# Reading a Binding Surface: Antibody Edits Against a DUF1508 Protein

The surface covered by this binder is a patch where tyrosine-bearing strands meet polar loops. It belongs to a DUF1508 domain-containing protein from Pseudomonadota, and the binder is an antibody Fv, a VH paired with a VL. All structures and binding outcomes below are computational estimates from predicted interfaces; none has been measured.

Target sequence: MKEGTYLYDGEIECDIRIVRSQIRWGTGDDGDEPRVRCDVEKDTFYVQYGSTSERGIFNAESDGFESLEEALTQVARTTIGPTICWA

Starting design: VH: EVQLVESGGGLVQPGGSLRLSCAASGFTSSNRPMHWVRQAPGKGLEWVAGIDVLLGLTYYADSVKGRFTISADTSKNTAYLQMNSLRAEDTAVYYCARANIRNPYLLAYWGQGTLVTVSS VL: DIQMTQSPSSLSASVGDRVTITCRASQDIYNYLAWYQQKPGKAPKLLISWADRLESGVPSRFSGSGSGTDFTLTISSLQPEDFATYYCQQTYTTPVTFGQGTKVEIK

In silico complex, binder last:
């Protein structure tokens, strides 16, 4: 798990973290890319974004990435990317 | 005076497509999360989609995933909802709503709504 | 997903009555709750944010309370212009969800 902060709209300091999950989240049934699925056991990385009003709460999350490096690369390309300070 | 104005609603056959627009004016920032919320005749409010351009995130209700796409053009202060493969149950008034900086899901401002009717 | 359950679905009351509407979340949402008023043919209007913060321009007879899973909207003295449908909404996460609505009718 990687942790840090970012500035929302250049104004509000928020938490950010990248978490690893051994379960890739599906949408549940045959409709998950049109097929029945249980969650697949695979290392998946999610970027979680902290609340703009309360530190310690995470209320937004990216799609899953296949590696930490991919997650770091993609989050760096977002508007808030230049404001990230990793611990 | 802040204002949100929806457009693009109309009558369409099942399987058809429509593109809704939400033009924002009077706001000092174009970076706030934008949402679409619909209301079928005589029914309650149902959230449809949201976009946070600063985080690069889009969100969809399960009922519209794969059929609807939310987007924004911050240079025009406009959000869009592309609706494909429309069904009768998509018939509703569609509102756009704008969040504030402290809560991306708090719908502080609403447009007047635009009616979408899906009928053969 | 967070389910929001409002009660009652409708009520009738007289001008001057105290009206109470409840909203229950299926999980802890702290104080991440909003209340909206919608009059026929109009867009919803934000009344209360953060469970108990009255929005600018909203009459002081409206108030909100609660935290966690149980929330209440109160109208201390019902006025004729308060005829409307009221919705709660969790402002905590996606998918964004609303209560089913409470229609308030004036006797």
């Amino acid at each position: 798990m990687k942790e840090g902060t970012y500035l929302y709209d250049g104004e509000i300091e928020c938490d950010i973290r990248i978490v690893r999950s051994q379960i890739r989240w599906g949408t549940g049934d045959d409709g998950d890319e049109p097929r029945v699925r249980c969650d697949v056991e695979k290392d998946t990385f999610y970027v979680q974004y902290g609340s703009t009003s309360e530190r310690g709460i995470f209320n937004a999350e990216s799609d899953g990435f296949e590696s930490l490096e991919e997650a770091l690369t993609q989050v760096a390309r977002t508007t808030i990317g230049p404001t990230i300070c990793w611990a | 005076e802040v204002q949100l104005v929806e457009s693009g609603g109309g009558l369409v056959q099942p399987g058809g497509s429509l593109r809704l627009s939400c033009a924002a004016s009077g706001f000092t920032s174009s970076n706030r999360p934008m949402h679409w919320v619909r209301q079928a005749p005589g029914k309650g409010l149902e959230w449809v989609a949201g976009i946070d351009v600063l985080l690069g995130l889009t969100y969809y209700a399960d009922s519209v995933k794969g059929r609807f796409t939310i987007s924004a053009d911050t240079s025009k202060n406009t959000a869009y909802l592309q609706m494909n493969s429309l069904r009768a149950e998509d018939t509703a008034v569609y509102y756009c709503a704008r969040a504030n900086i402290r809560n991306p899901y708090l719908l502080a401002y609403w447009g007047q709504g635009t009616l979408v009717t899906v009928s053969s | 997903d967070i389910q929001m359950t409002q009660s009652p679905s409708s009520l009738s009351a007289s001008v001057g009555d105290r009206v109470t509407i409840t909203c229950r979340a299926s999980q802890d949402i702290y104080n991440y709750l909003a209340w909206y008023q919608q009059k026929p043919g109009k867009a919803p209007k934000l009344l209360i944010s953060w469970a108990d913060r009255l929005e600018s321009g909203v009459p002081s007879r409206f108030s909100g309370s609660g935290s966690g899973t149980d929330f209440t909207l109160t109208i201390s003295s019902l006025q004729p212009e308060d005829f409307a449908t009221y919705y709660c909404q969790q402002t905590y996460t996606t998918p964004v969800t609303f209560g089913q609505g409470t229609k308030v009718e004036i006797k």

Numbering runs sequentially along each chain, so it may differ from standard antibody schemes. Binder residues are marked VH or VL; the others belong to the target.

In the starting model, VH covers the strand residues Y6, Y8, I12 and Y49. VH L55 packs on three of those tyrosines, VH D52 hydrogen-bonds to Y8, and VH R32 forms a salt bridge with D9. VL leans on the loop around S51, S53 and I57, mostly through tyrosines. This design is the first template. Each mutant is compared with the current template and replaces it only if it is predicted to be better.

## VH L55A/Y105E

Problem: In CDR-H2, L55 shrinks to alanine; in CDR-H3, Y105 becomes a negatively charged glutamate. Can the interface accommodate both?

Solution: This mutant is expected to be a much weaker binder, so the template stays. In the template, VH L55 packs on Y6, Y8, Y49 and I80, while the VH Y105 side chain hydrogen-bonds to the backbone of N59 and packs on it. The mutant has no reliably modelled interface to compare. Alanine probably fills too little of the greasy pocket, but the two edits are not separated.

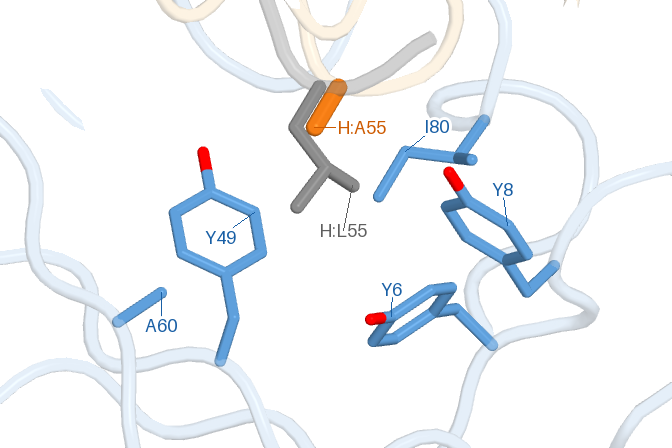
Close-up of VH L55A, with the old side chain gray, the new one orange and target residues Y6, Y8, Y49, A60 and I80 blue. Each close-up shows one of several predicted models, with close polar atoms joined by dashes; a bond that most other predictions lack is treated as absent in the text.

## VH L55F/VH Y59V/VH Y105A/VL Y30F

Problem: Now L55 grows into phenylalanine, while Y59 in CDR-H2 and Y105 in CDR-H3 are cut down. In CDR-L1, Y30 loses only its hydroxyl. Does a larger ring at 55 suit the site?

Solution: The mutant strongly underperforms the template in silico and is not carried forward. Again the modelled placement is too uncertain to give new contacts. The template's VH Y59 only grazes A60, whereas VH L55, VH Y105 and VL Y30 all pack on the target, the last on I57. Losing the tyrosine's bulk at VH 105 may contribute, but four edits at once leave the blame unassigned.

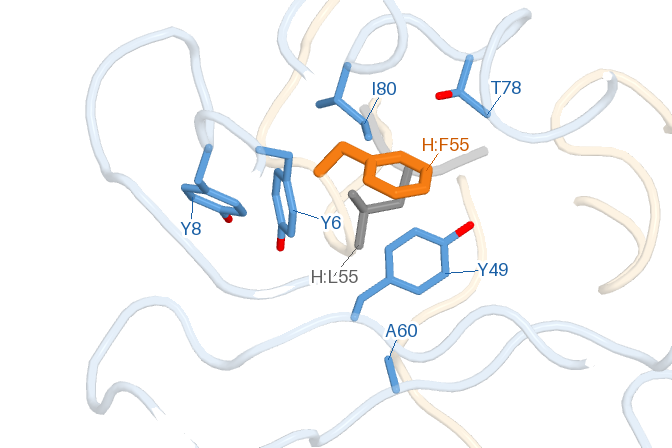
Close-up of VH L55F beside target residues Y6, Y8, Y49, A60, T78 and I80.

## VH L54Y/VL Y30F

Problem: L54 in CDR-H2 becomes a tyrosine, adding a ring and a hydroxyl, and VL Y30 again becomes phenylalanine. Do more contact options mean better binding?

Solution: Predicted affinity is much lower, and the template is unchanged. Yet VH Y54 gains contacts: it keeps its packing on Y8, D9 and T79, adds I80, and its side chain hydrogen-bonds to the backbones of L7, D9 and G10. Against that, VL F30 loses its steady hold on I57, and VH D52 no longer packs on Y8. The bulkier ring may disturb its neighbour, though the pair cannot be untangled.

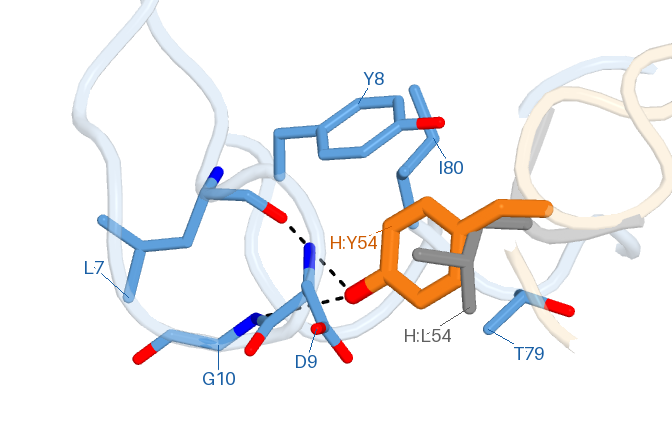
Close-up of VH L54Y beside target residues L7, Y8, D9, G10, T79 and I80.

## VH P104K

Problem: P104, in CDR-H3, is swapped for lysine, which is long, flexible and positively charged. What can it do that proline cannot?

Solution: The edit is computed to be favorable, and this mutant becomes the template. VH P104 merely grazes T52, while VH K104 packs on Y8 and its side chain hydrogen-bonds to the backbone of G50. The VL Y92 backbone also gains a hydrogen bond to N59. The likely reason is that lysine has both reach and a polar end, and proline's side chain has neither.

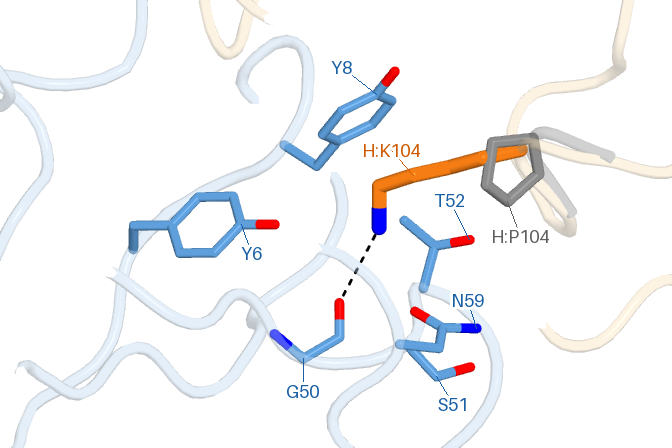
Close-up of VH P104K beside target residues Y6, Y8, G50, S51, T52 and N59.

## VH I101W

Problem: I101 sits in CDR-H3 over the strands. Would tryptophan, the largest side chain, cover more of them?

Solution: The edit is predicted to destabilize the complex severely, and the template holds. VH I101 packs on Y8, E11 and I12, and its backbone hydrogen-bonds to T52. VH W101 keeps E11 and I12 and adds a hydrogen bond to E11, but loses both Y8 and the T52 bond. Tryptophan is probably too bulky for the loop to keep its place.

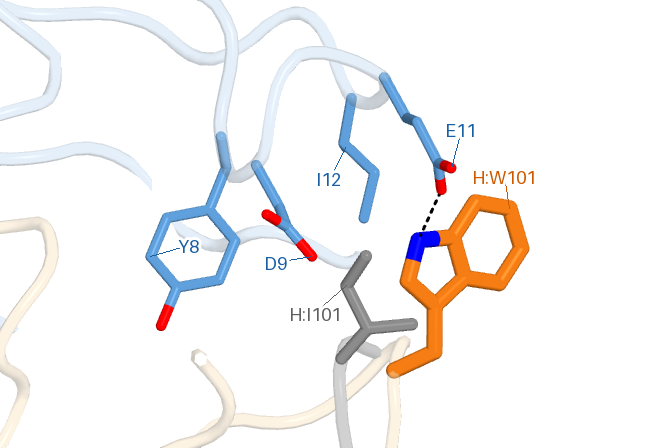
Close-up of VH I101W beside target residues Y8, D9, E11 and I12.

## VL Y32D/Y92F

Problem: In CDR-L1, Y32 becomes a short, negatively charged aspartate; in CDR-L3, Y92 loses its hydroxyl. How does the polar loop respond?

Solution: This mutant is expected to be a weaker binder, and the template remains. VL F92 keeps everything VL Y92 has, namely packing on I57 and a backbone hydrogen bond to N59. VL Y32 fares differently: its hydrogen bonds to S51 and S53 and its packing on I57 disappear, and VL D32 sits near E54, also negative. Charge repulsion is a plausible cause, though the edits are not tested apart.

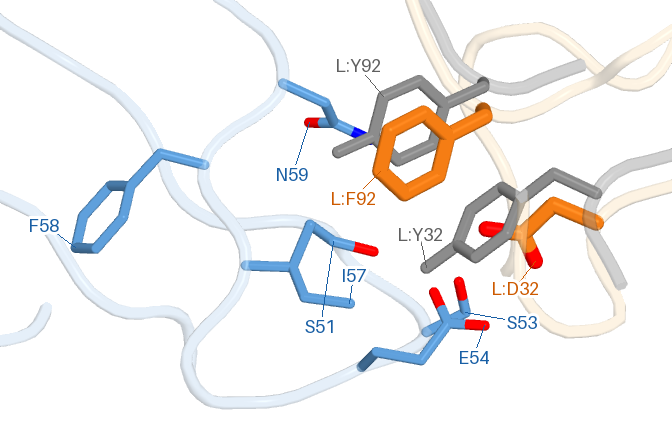
Close-up of VL Y32D/Y92F beside target residues S51, S53, E54, I57, F58 and N59.

## VH D52F

Problem: D52 in CDR-H2 faces a tyrosine-rich surface. Could an aromatic phenylalanine serve better than a charged aspartate?

Solution: Predicted affinity falls sharply, so the edit is dropped. VH D52 hydrogen-bonds to Y8 and packs on it; VH F52 only grazes A60. VH K104 also leaves Y8, and its new contacts with N59 and A60, plus a hydrogen bond from VH Y59 to the backbone of E61, do not compensate. Phenylalanine has no polar group to replace the lost bond, which probably matters here.

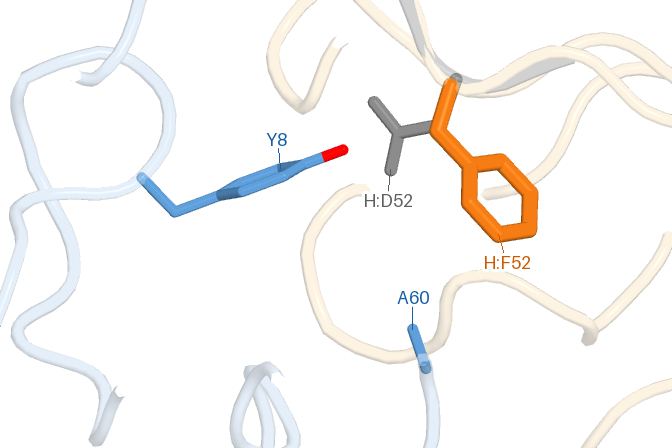
Close-up of VH D52F beside target residues Y8 and A60.

## VH R32P/VL T93R

Problem: R32 in CDR-H1 gives up its positive charge for a rigid proline, while T93 in CDR-L3 gains a long, positive arginine. What does moving the charge do?

Solution: The mutant outperforms the template in silico and takes its place. The contacts do not explain why. VH R32 loses its salt bridge with D9, leaving VH P32 grazing Y8, and VL T93 loses a side-chain hydrogen bond to the backbone of N59, leaving VL R93 grazing F58 and N59. VH I101 shifts its packing from E11 to D9. Which edit helps is unknown.

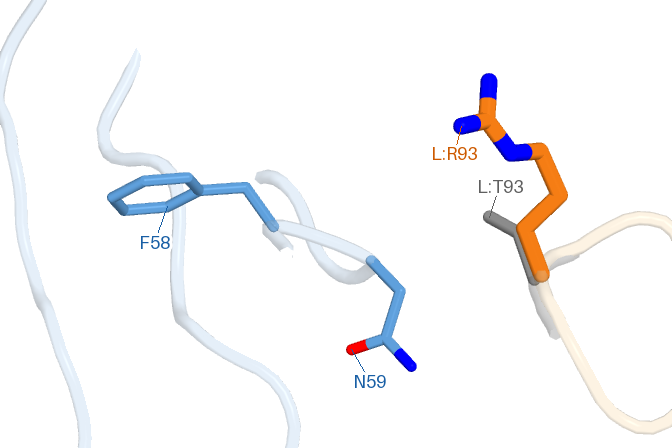
Close-up of VL T93R beside target residues F58 and N59.

## VH S30E/L54Y/N103Y/Y105F

Problem: This mutant puts a negative charge at 30 in CDR-H1, tyrosine at 54 in CDR-H2, and in CDR-H3 tyrosine at 103 and phenylalanine at 105. Is a more aromatic VH a better one?

Solution: It is computed to be unfavorable, and the template is kept. VH E30 lies close to D9 and E11, so like charges may repel. VH Y54 still packs on Y8, D9 and T79 and hydrogen-bonds to D9. VH Y103 loses its backbone hydrogen bond to T52, and VH F105 still packs on N59 but cannot hydrogen-bond to its backbone. VH K104 also gives up its bond to G50. No single edit can be blamed.

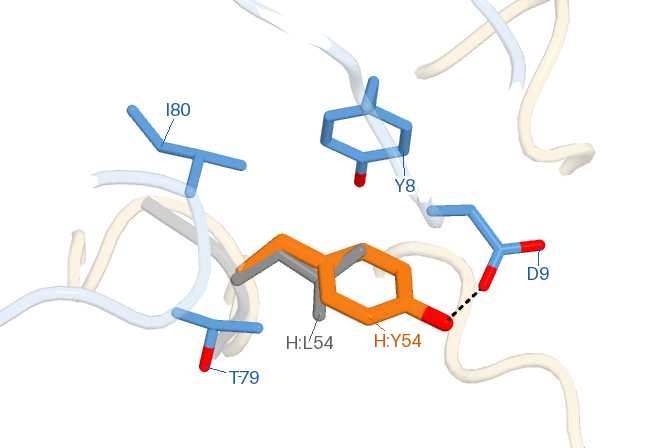
Close-up of VH L54Y beside target residues Y8, D9, T79 and I80.

## VH Y105V/VL Y32I

Problem: Two tyrosines, one in CDR-H3 and one in CDR-L1, become smaller, purely greasy residues. Are ring and hydroxyl needed?

Solution: The mutant is expected to be a far weaker binder, and the template stands. VH V105 has no steady contact with the target, where VH Y105 both packs on N59 and bonds to its backbone. VL I32 only grazes S53, E54 and I57, losing the hydrogen bonds to S51 and S53. New hydrogen bonds from VH S30 to D9 and VH K104 to Y6 do not rescue it. Valine and isoleucine cannot make side-chain hydrogen bonds, a likely shared weakness.

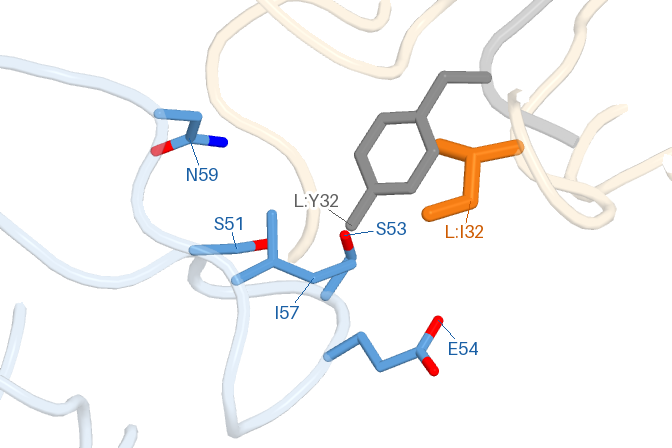
Close-up of VL Y32I beside target residues S51, S53, E54, I57 and N59.

## VH L54I

Problem: Leucine and isoleucine have the same atoms, branched differently. Does the difference matter at 54 in CDR-H2?

Solution: Predicted affinity is essentially unchanged, so the template keeps leucine. VH I54 still packs on Y8 and D9, but loses T79 and a backbone-to-backbone hydrogen bond with I80. Similar size and greasiness probably account for the small effect.

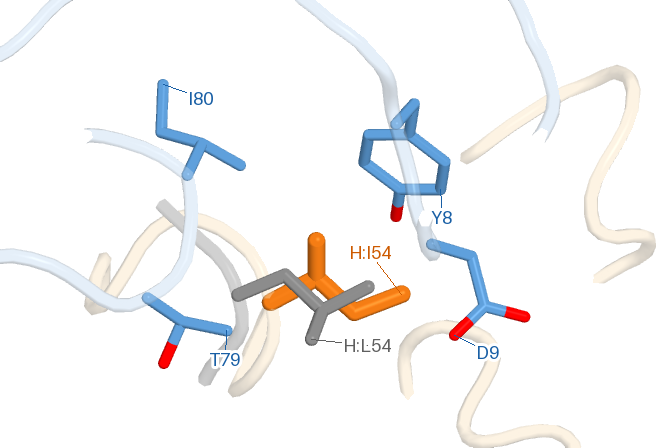
Close-up of VH L54I beside target residues Y8, D9, T79 and I80.

## VH L54I/VH N103D/VH K104R/VL Y32E

Problem: Isoleucine at 54 now comes with aspartate at 103, arginine for lysine at 104, and glutamate at VL 32. Do these charge changes add up?

Solution: The mutant underperforms the template in silico and is set aside. VH R104 looks busy: it bonds to Y6, N59 and the backbone of G50 and packs on A60, though it leaves Y8. VH D103 keeps its backbone bond to T52. VL E32 keeps a hydrogen bond to S53 but loses S51 and I57 and sits near E54, where like charges may repel. The four edits remain entangled.

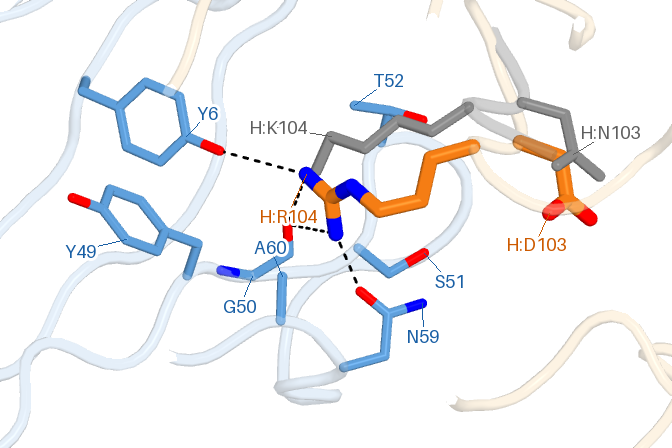
Close-up of VH K104R/N103D beside target residues Y6, Y49, G50, S51, T52, N59 and A60.

## VH P33L/R102S

Problem: P33 in CDR-H1 becomes a greasier leucine, and R102 in CDR-H3 is cut to a small serine. Does one offset the other?

Solution: This combination is predicted to destabilize the complex strongly, and it is not adopted. VH L33 does gain packing on Y8. VH S102, however, keeps only its backbone hydrogen bond to T52, losing the packing on I12 and the side-chain bond to the backbone of T52. VH K104 also loses G50. Serine is probably too short to replace arginine's contacts, but the edits are not isolated.

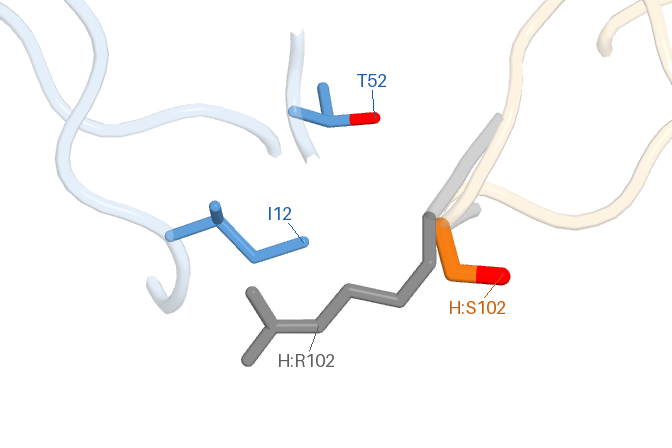
Close-up of VH R102S beside target residues I12 and T52.

## VH V53P/Y105L

Problem: V53 in CDR-H2 becomes a stiff proline, and VH Y105 becomes leucine, greasy but ringless. Is bulk alone enough at 105?

Solution: Predicted affinity is much lower, and the template does not change. VH P53 grazes T79 just as valine does. VH L105 has no steady contact, so both the packing on N59 and the bond to its backbone go. VH K104 loses G50, and VL Y30 and VL Y92 come off I57. Leucine's lack of a polar group may be part of the problem, though proline's stiffness could also contribute.

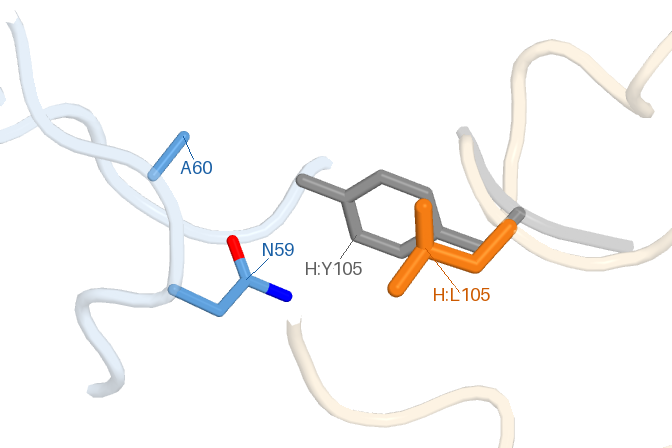
Close-up of VH Y105L beside target residues N59 and A60.

## VH I101L/VL R93T

Problem: VH I101 changes to its near twin leucine, and VL R93 returns to threonine. Does either swap register?

Solution: The mutant is computed to be about level with the template, which is retained. VH L101 packs on Y8 and D9 and keeps its backbone bond to T52, though it loses I12. VL T93 grazes N59, much as arginine grazes F58 and N59. Leucine is probably close enough to isoleucine to be tolerated, although opposing effects could cancel.

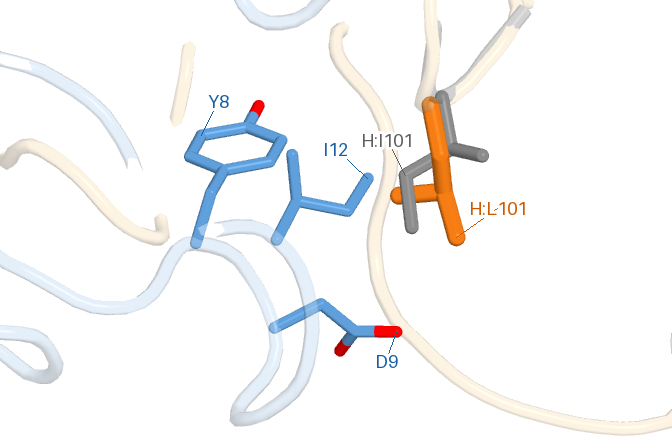
Close-up of VH I101L beside target residues Y8, D9 and I12.

## VH S30N/VH I101L/VL Y30R/VL N31S

Problem: Leucine at VH 101 appears again, now with asparagine at VH 30, a positive arginine at VL 30 and serine at VL 31. What might the new charge find?

Solution: This mutant is expected to be a stronger binder and becomes the template. VL R30 keeps its packing on I57 and adds a salt bridge with E54, a natural match of opposite charges and a likely contributor. VH L101 packs on Y8, D9 and I12. VH N30 and VL S31 make no steady contact, but VH S29 and VH N31 now hydrogen-bond to D9. The VH R102 side chain loses its bond to T52. The gain belongs to the set.

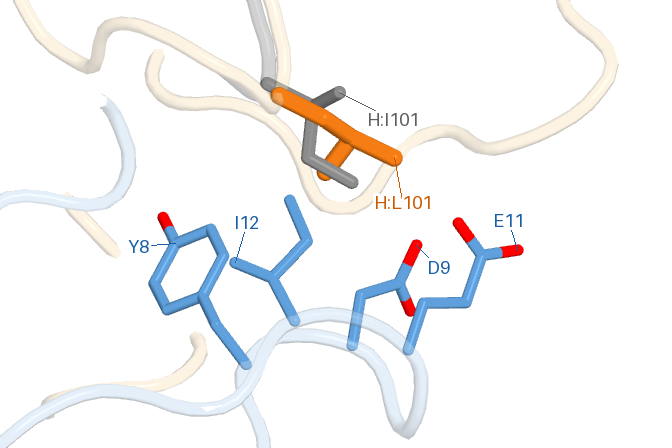
Close-up of VH I101L beside target residues Y8, D9, E11 and I12.

## VH L57Y/VL Y32W

Problem: L57 in CDR-H2 becomes tyrosine, and VL Y32 becomes the larger tryptophan. Can extra aromatic surface improve both sides?

Solution: The mutant is predicted to be a far weaker binder, and the template stays. VH Y57 bonds to the backbone of E61 and packs on E61 and S62, but leaves Y49. VL W32 packs on S51, S53 and I57, yet loses the hydrogen bonds to S51 and E54. Bonds from VH S29 to D9, VH N103 to T52 and VH K104 to G50 vanish too. Added bulk may be displacing neighbours, though the edits are not separated.

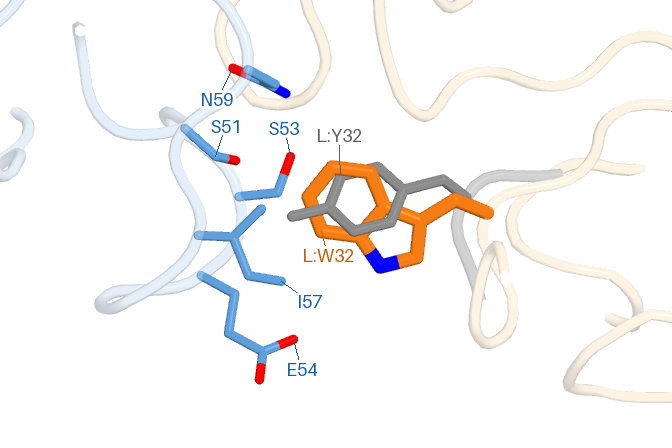
Close-up of VL Y32W beside target residues S51, S53, E54, I57 and N59.

## The design that results

The last template is the overall best. It carries VH S30N/R32P/I101L/P104K and VL Y30R/N31S/T93R, and it is predicted to bind much more strongly than the starting design.

Final design: VH: EVQLVESGGGLVQPGGSLRLSCAASGFTSNNPPMHWVRQAPGKGLEWVAGIDVLLGLTYYADSVKGRFTISADTSKNTAYLQMNSLRAEDTAVYYCARANLRNKYLLAYWGQGTLVTVSS VL: DIQMTQSPSSLSASVGDRVTITCRASQDIRSYLAWYQQKPGKAPKLLISWADRLESGVPSRFSGSGSGTDFTLTISSLQPEDFATYYCQQTYRTPVTFGQGTKVEIK

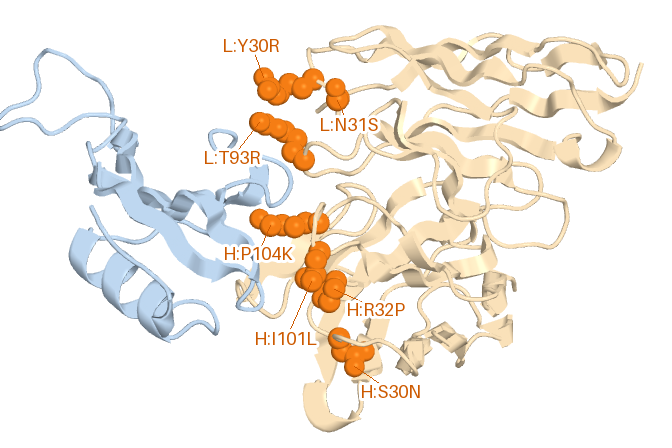
The whole final complex, with the target pale blue, the binder pale orange and the side chains that differ from the start shown as orange spheres.

## What this target wants from a binder

The predictions favor a compact, greasy VH centre over the tyrosine strands. Leucine at VH 55 and 57 packs there, and the replacements tried all sit in losing combinations. VH 54 accepts leucine or isoleucine about equally; tyrosine appears only in losing mixtures. VH 101 suits isoleucine or leucine, while tryptophan alone is strongly unfavorable.

Around that centre, polar groups matter. Aspartate at VH 52 answers Y8, and phenylalanine alone is computed to be much worse. Lysine at VH 104 is the clearest single gain; arginine there has been tried only in company. Tyrosine at VH 105 combines packing with a hydrogen bond at N59, and all five substitutes appear in weaker mutants, though never alone. Arginine at VH 102 looks worth keeping, with similar doubt.

On the VL side, the loop carrying E54 appears to welcome positive charge, as with arginine at VL 30, though that edit arrived in a group. Tyrosine at VL 32 seems best left alone: acidic, greasy and larger aromatic replacements all feature in losing mutants. The predictions advise against negative charge near D9, E11 or E54, and against bulk added where a loop already fits. They also show that more contacts do not guarantee a better prediction.